# Nanobody variants against an arginine--tRNA ligase

This site poses a mixed chemical problem: its strands and loops display aromatic and aliphatic side chains right beside charged ones. A binder has to cover the greasy surface while leaving the polar groups with suitable partners or access to water. The target is an arginine--tRNA ligase from Chloroflexota, possibly a single domain of it, and the binder is a nanobody (VHH). Every structure here is predicted, and every binding outcome is computed from those structures, not measured.

Target sequence: MTTPDSLAEIVADVARKHLRDDLPTATVQARPKTDLYGAPAFHLWILYDGNVEKPTARLMTSLHRRMWPDLVEHGIGDELISHSFIDKTEDGPWSNLASGSHRPPDVL

Starting nanobody: QVQLVESGGGLVQAGGSLRLSCAASGFISSDALNAWYRQAPGKEREWVAAIFNLFDLIKYADSVKGRFTISRDNAKNTVYLQMNSLKPEDTAVYYCYVLDFPEYWGQGTQVTVSA

Predicted structure:
Amino acid sequence: MTTPDSLAEIVADVARKHLRDDLPTATVQARPKTDLYGAPAFHLWILYDGNVEKPTARLMTSLHRRMWPDLVEHGIGDELISHSFIDKTEDGPWSNLASGSHRPPDVL
Amino acid sequence: QVQLVESGGGLVQAGGSLRLSCAASGFISSDALNAWYRQAPGKEREWVAAIFNLFDLIKYADSVKGRFTISRDNAKNTVYLQMNSLKPEDTAVYYCYVLDFPEYWGQGTQVTVSA
Repeated sequence: MTTPDSLAEIVADVARKHLRDDLPTATVQARPKTDLYGAPAFHLWILYDGNVEKPTARLMTSLHRRMWPDLVEHGIGDELISHSFIDKTEDGPWSNLASGSHRPPDVL
Repeated sequence: QVQLVESGGGLVQAGGSLRLSCAASGFISSDALNAWYRQAPGKEREWVAAIFNLFDLIKYADSVKGRFTISRDNAKNTVYLQMNSLKPEDTAVYYCYVLDFPEYWGQGTQVTVSA
């Protein structure tokens, strides 16, 4: 049975795969969400230790594109994916918190 | 739609205590990031405290450490700020903030600490 929670686990696993080289020690969680229009979406929470590693702007703007072929393979290539990168060493709400919504290239 | 409603503000003498509450009027995931901000007259809004249960993170601004405690009651969908040993410089409008994709802000509650 495919549930929003089981699909979120797939999104998180795909993200971990594509973050492995850039943020090898990050903790990644994904949650099912609803976008501004009421459609299904997912949000990635990416927690990292800024004393050890930091995401580059290139990583943050390219993550969804890196993930997209794998997401399509699992039937979730059309869903909105947003993400937040959280530096656990910053005072909260974490100043490096970057929220982005990326649509599949064919949609935009 | 989610609306955040703060309560518990008021006038208190220095050294006193107040407990602020922030209740959500819709679904907010227990994994959401919750925070309190404050804004004094003529100053920019500043962060005060945050709680993020998804990663077991609780943090405070240096100016309030040891005096303020943030907590969340998931069953009531409510976040609290216990403010002890209040000082006149704590006088501000306090705002509840939630990031649960998207973000939400409360309307603010006035806290006034008299000398």

Numbering runs sequentially along each chain and follows no antibody scheme. Replacements always refer to the binder, and each variant is made from and compared with the baseline, the best design up to that point.

In the starting model, the binder's CDR2 covers the strand surface around target W45, while its framework and nearby CDR residues meet the loop bearing target P93 and W94. Binder D31 and D100 form salt bridges with target R31 and K33, respectively.

## 1. P102Y

Basically, P102Y pushes predicted binding upward. The CDR3 proline has no lasting contact with the target, whereas tyrosine lies against target D35 and L36 and hydrogen-bonds to the L36 backbone. A ring with a polar tip plausibly suits this partly greasy, partly polar edge. Binder S29 and D31 also gain polar contacts with target K33. P102Y enters the baseline.

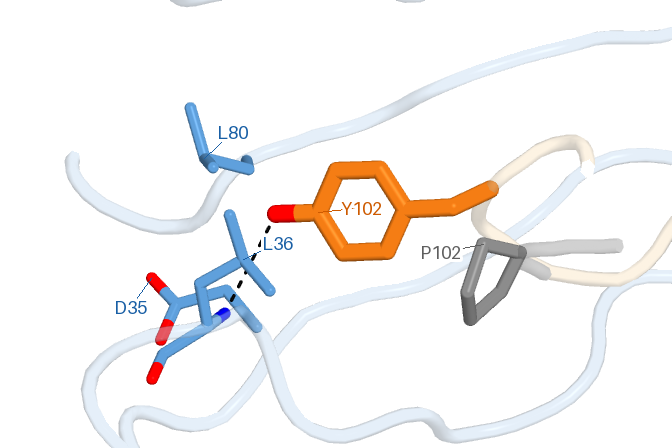
P102Y near target D35, L36 and L80, with the old side chain in gray, the new one in orange and target residues in blue. Here and below, any dashes link polar atoms that lie close in one sampled model; the discussion ignores those that don't recur across predictions.

## 2. F27Q

For the binder in complex with the target, F27Q is predicted to be affinity-neutral. Neither phenylalanine nor glutamine at this CDR1 position holds a contact with the target, which probably explains why trading a ring for an amide matters so little. The baseline is unchanged.

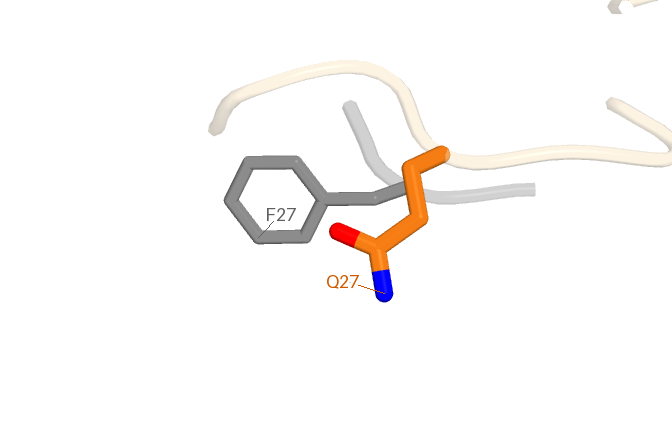
F27Q, with no target residue near enough to be drawn.

## 3. F27Q + F101I

If F27Q + F101I is made, the binder is expected to bind about equally well. Binder Q27 again sits clear of the target. In CDR3, F101 touches target K33, D35, A41, F42, L80 and S82, while the smaller isoleucine keeps only K33 and L80. The salt bridge from binder D31 to target R31 also disappears. The lack of a net cost suggests that the ring's broad footprint is dispensable. Neither replacement is kept.

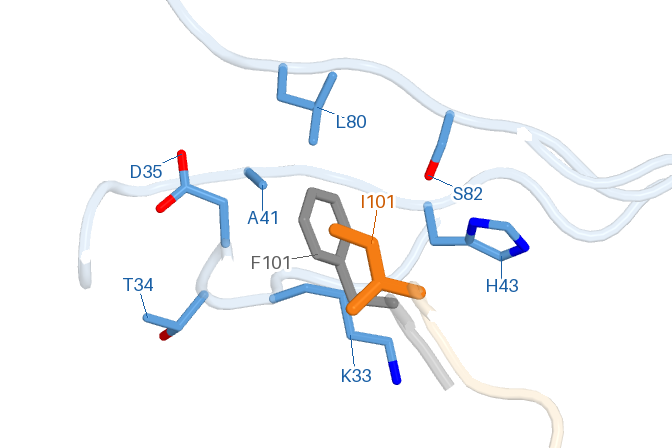
F101I among target K33, D35, A41, H43, L80 and S82.

## 4. L33I

With L33I, the modelled binder engages the target about as readily as before. Leucine in CDR1 rests against target W94, and isoleucine keeps that contact while also reaching target W45. The two isomers offer similar hydrocarbon surface to the tryptophans, and the extra contact brings no evident gain. The baseline retains leucine.

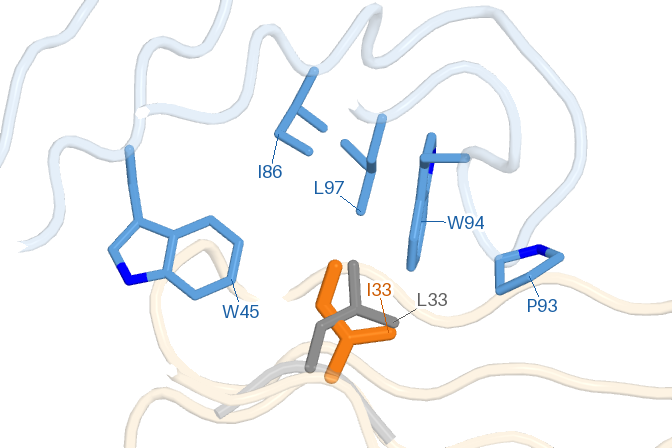
L33I beside target W45, I86, P93, W94 and L97.

## 5. A32D + D100S

The A32D + D100S change seems to help predicted binding. In CDR1, an alanine with no target partner becomes an aspartate that forms a salt bridge with target K33. In CDR3, serine replaces the earlier salt bridge to that lysine with a hydrogen bond. Binder S29 and D31 let go of K33.

The lysine thus gets a new arrangement of partners, perhaps with less crowding of negative charge, although the share of each replacement is unknown. Both join the baseline.

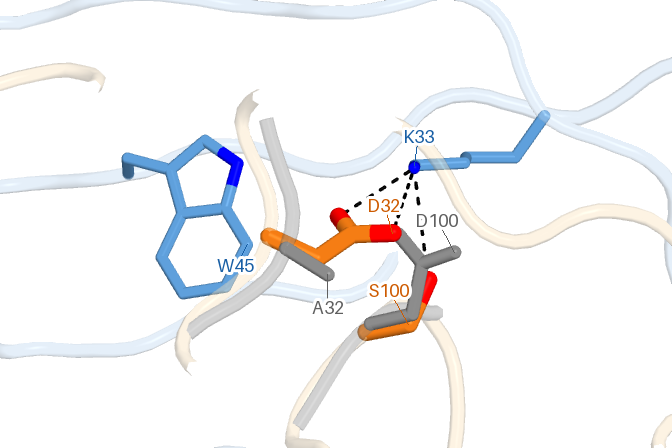
A32D + D100S near target K33 and W45.

## 6. L57Y

The predicted outcome for L57Y is a loss of affinity. Both side chains at this CDR2 position touch target W94, so the ring finds no new partner. Binder K59 gains a salt bridge with target D91 but leaves W94, and binder W47 loses target P93. The bulkier residue may disturb the fit against this loop. Leucine stays.

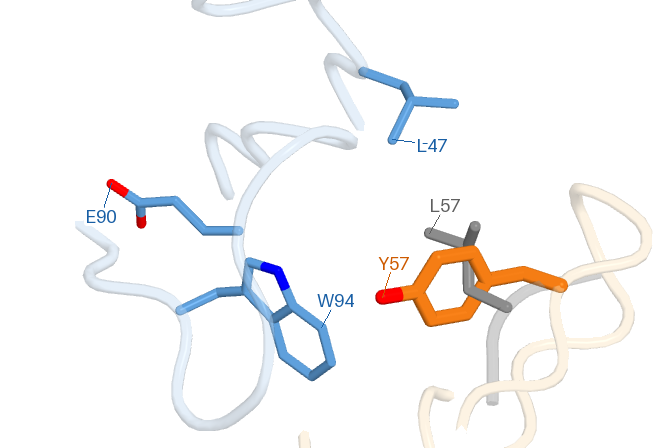
L57Y near target L47, E90 and W94.

## 7. F55S + Y102T

F55S + Y102T pushes predicted binding sharply downward. Binder F55 in CDR2 spans target T27, Q29, W45 and L47, whereas serine only grazes L47. Threonine at binder position 102 gives up the tyrosine's contacts with target D35 and L36. Stripping aromatic cover from two separate patches probably outweighs the polar contacts gained elsewhere, but the cost cannot be divided between them. The pair is dropped.

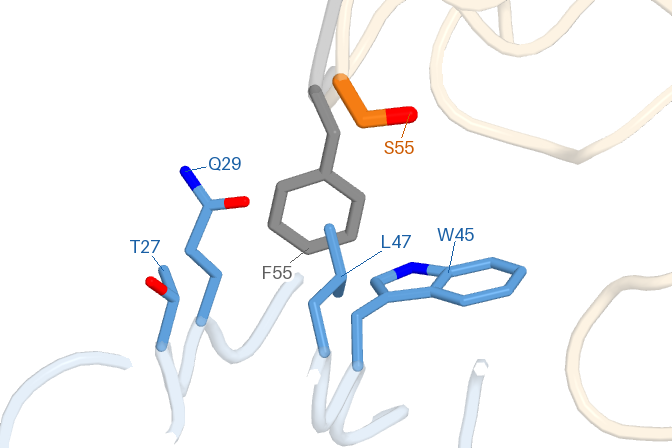
F55S over target T27, Q29, W45 and L47.

## 8. D32R

In the modelled complex, D32R is a strongly affinity-reducing change. The aspartate's salt bridge to target K33 vanishes, and arginine finds no stable partner. A positive charge is likely unwelcome so near a lysine. Binder W47, L57 and K59 also lose contacts with target P93 or W94, suggesting that the disturbance spreads. The baseline keeps D32.

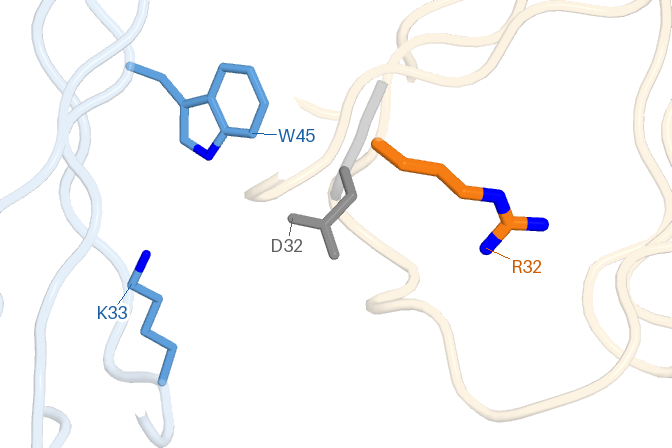
D32R near target K33 and W45.

## 9. F27Q + F101I

If F27Q + F101I is made on the present baseline, the binder is expected to bind better. Binder F27 only brushes target T34, and glutamine holds no contact. Isoleucine at binder position 101 again narrows the footprint to target K33 and L80.

The same pair is neutral in variant 3, before A32D + D100S, so its value appears to depend on those neighbors around K33. The contacts themselves do not explain the gain. Both replacements are carried forward.

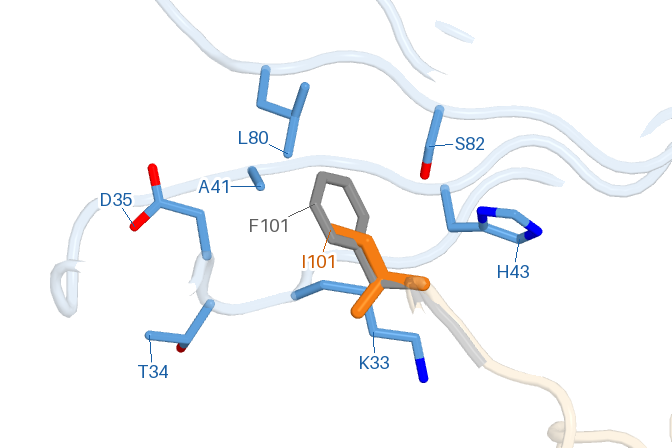
F101I with target K33, T34, D35, A41, H43, L80 and S82.

## 10. F52V

With F52V, the binder is predicted to engage the target much as before. The CDR2 phenylalanine touches target W45, I86 and W94, and valine keeps none of these contacts. However, binder L33 now reaches W45 and binder F55 reaches I86, so neighboring hydrophobic residues may compensate. The baseline retains F52.

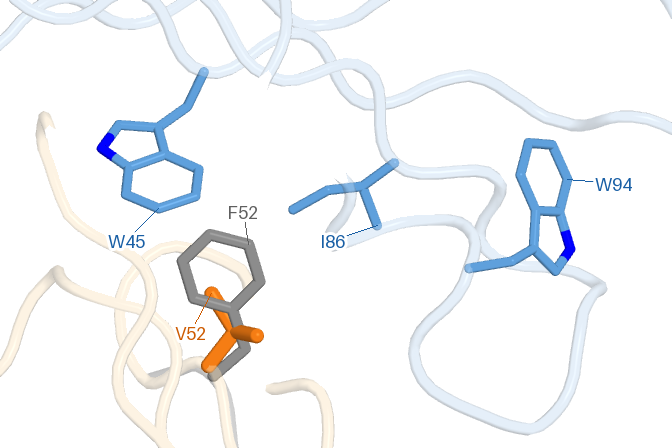
F52V facing target W45, I86 and W94.

## 11. L54D

The L54D change seems to hurt predicted binding. Leucine in CDR2 lies against target Q29 and W45, and aspartate exchanges those contacts for a salt bridge with target R31. Binder D31 loses its own bridge to that arginine, and binder F52 withdraws from target I86 and W94. In effect a salt bridge changes hands while nonpolar contact is lost, which probably accounts for the cost. L54D is set aside.

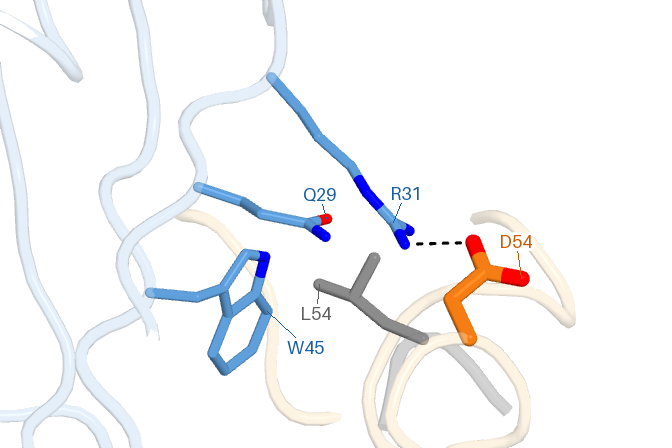
L54D near target Q29, R31 and W45.

## 12. L99Y + Y102P

For L99Y + Y102P, the predicted outcome is a large loss of affinity. Tyrosine at binder position 99 keeps the leucine's contact with target W45, adds target L97 and hydrogen-bonds to target S99. Proline at binder position 102 forfeits target D35 and L36, including the backbone hydrogen bond.

The binder also settles into a different position, and its S100 and I101 lose target K33. Variant 1 makes the return to proline a likely contributor, but L99Y is not tested alone. Neither is kept.

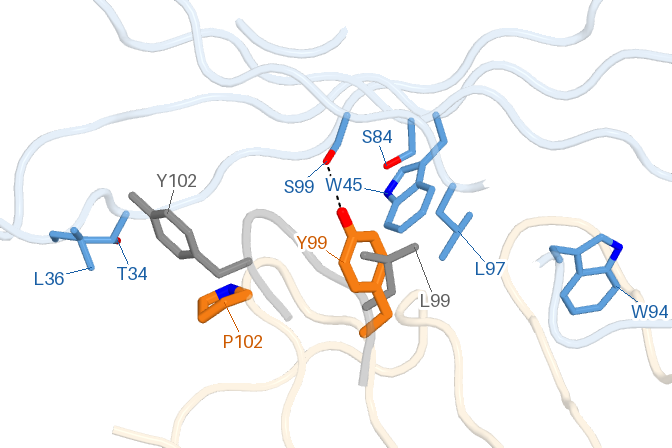
L99Y + Y102P with target T34, L36, W45, W94, L97 and S99.

## 13. F52S + L54Q

F52S + L54Q drives predicted binding far downward. Serine loses the phenylalanine's contacts with target W45, I86 and W94, while glutamine still touches target Q29 and W45 as leucine does. Binder F55 slips off target T27 and Q29.

Since F52V is tolerated, the missing ring alone is an unlikely explanation. Two polar side chains may simply leave CDR2 a poor match for the surface around W45. The baseline stands.

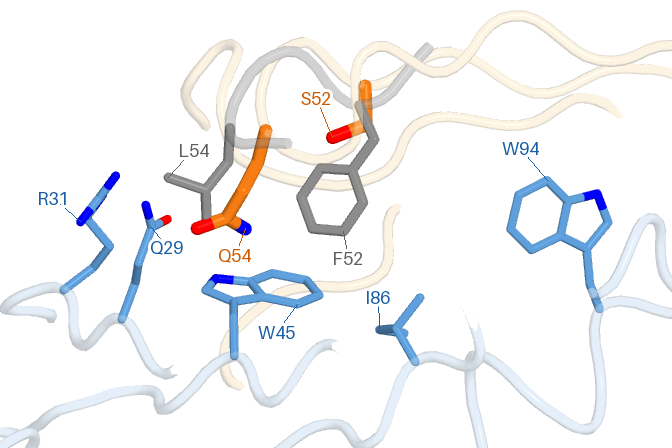
F52S + L54Q around target Q29, R31, W45, I86 and W94.

## 14. S100L

For the modelled complex, S100L is a strongly affinity-reducing change. Serine hydrogen-bonds to target K33, while leucine cannot and merely skims target K33, H43 and N96. Binder Y102 also loses its hydrogen bond to the backbone of target L36. A bulky nonpolar group seems poorly suited to this spot beside the lysine. Serine stays.

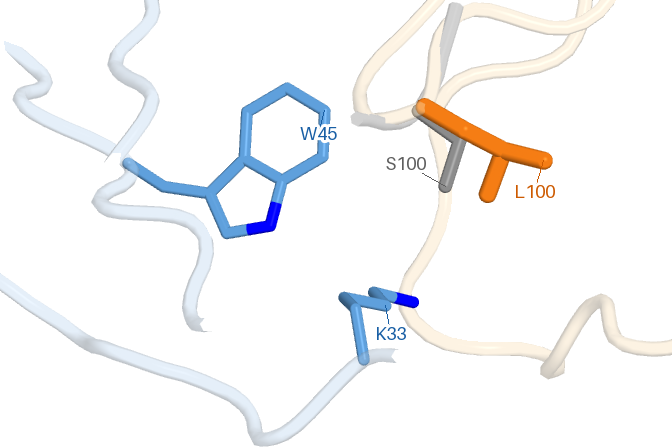
S100L beside target K33 and W45.

## 15. S29D + S100E

If S29D + S100E is made, the binder is expected to bind worse. In CDR1, a serine in faint contact with target K33 becomes an aspartate bridging to target R31 and K33. Glutamate at binder position 100 loses the serine's hydrogen bond and only loosely meets target K33, H43 and W45. It may be too long, or the added acids may crowd one another; the pair cannot distinguish these possibilities. Both are dropped.

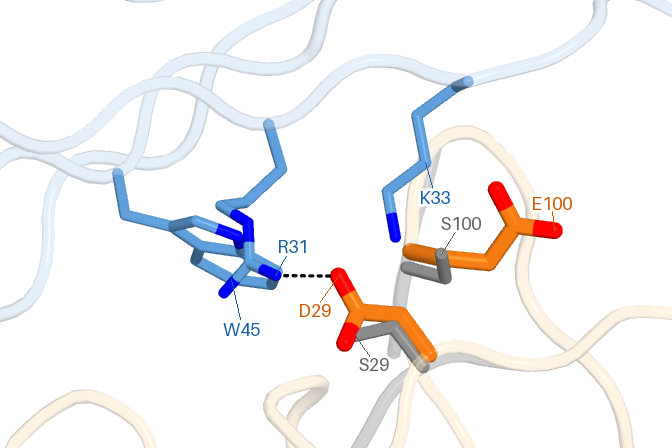
S29D + S100E near target R31, K33 and W45.

## 16. S30D + L57I

With S30D + L57I, the modelled binder engages the target more readily. Binder position 30 has no persistent contact before or after, and isoleucine only lightly meets target L47 and W94, where leucine rests on W94. Elsewhere, binder Q27 now lies against target K33 and hydrogen-bonds to it through its own backbone.

The direct contacts do not explain the gain. A resettled CDR1 or longer-range attraction to the basic patch might contribute, but neither replacement is isolated. Both enter the baseline.

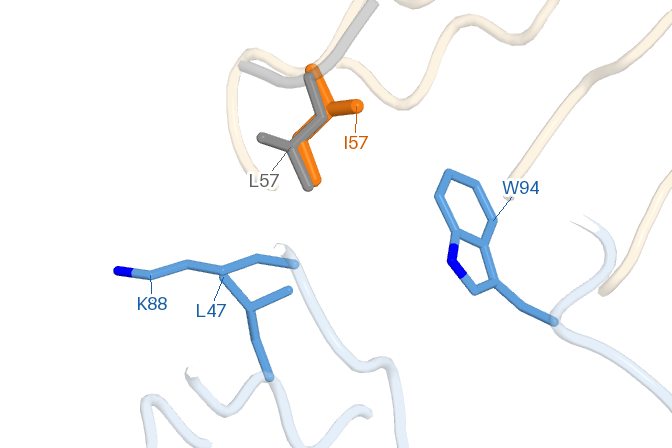
L57I near target L47, K88 and W94.

## 17. I101F

The I101F change seems to hurt predicted binding. Isoleucine touches target K33 and L80, and the restored ring adds target D35, A41, F42, H43 and S82. Despite that wider contact, this single reversal favors isoleucine in the present setting and supports a role for it in variant 9. The ring may fit awkwardly among these partly polar residues, though the contacts do not show why. I101 stays.

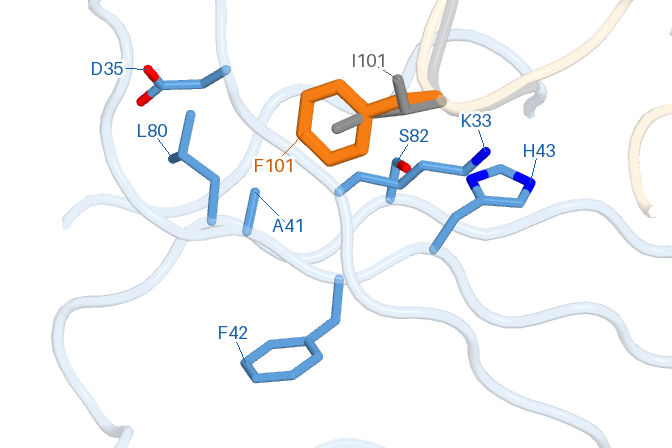
I101F among target K33, D35, A41, F42, H43, L80 and S82.

## 18. D31G + F55M

D31G + F55M has a predicted outcome of reduced affinity. Glycine surrenders the salt bridge to target R31 and instead makes a backbone hydrogen bond to target W45. Methionine retains the phenylalanine's contacts with target T27, Q29, W45 and L47. The lost charge pair is the more visible cause, but a flexible chain may also cover the patch less well than a ring. Neither is adopted.

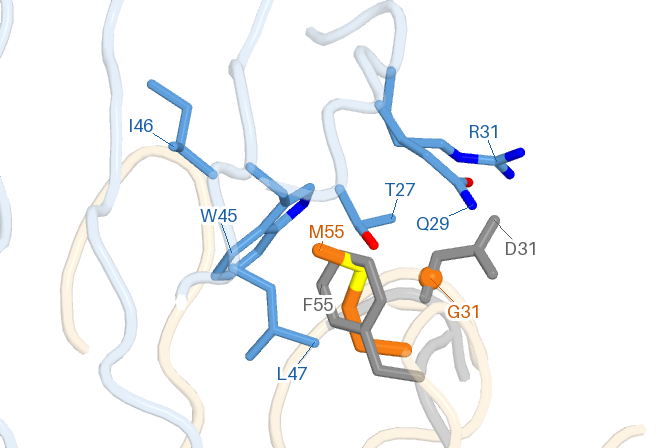
D31G + F55M with target T27, Q29, R31, W45 and L47.

## The resulting design

The best design is variant 16, which carries F27Q + S30D + A32D + L57I + D100S + F101I + P102Y. Its predicted binding is far better than that of the starting nanobody, and its interface is modelled with confidence.

Final sequence: QVQLVESGGGLVQAGGSLRLSCAASGQISDDDLNAWYRQAPGKEREWVAAIFNLFDIIKYADSVKGRFTISRDNAKNTVYLQMNSLKPEDTAVYYCYVLSIYEYWGQGTQVTVSA

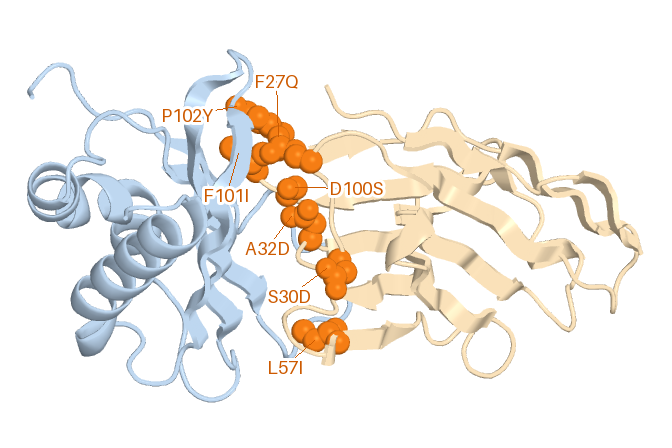
The whole final complex, with the target in pale blue, the binder in pale orange and side chains that differ from the start as orange spheres.

## What the target wants

At target R31 and K33, the predictions favor aspartates at binder positions 31 and 32, with a small hydrogen-bonding serine at 100. Further along CDR3, they favor tyrosine at 102 against target D35 and L36, and isoleucine at 101 once D32 and S100 are in place.

Around target W45, they favor hydrophobic cover from binder L54 and F55, supported by L99 and by phenylalanine or valine at 52. Binder L33, Y37, W47, A50 and K59 hold the target loop from K88 to W94, though of these only position 33 is varied, and it accepts isoleucine.

The predictions argue against arginine at binder position 32, leucine at 100, tyrosine at 57 and making the hydrophobic face of CDR2 polar. They give no automatic reward for another salt bridge or a wider footprint, so a replacement is best judged together with the neighboring contacts it disturbs.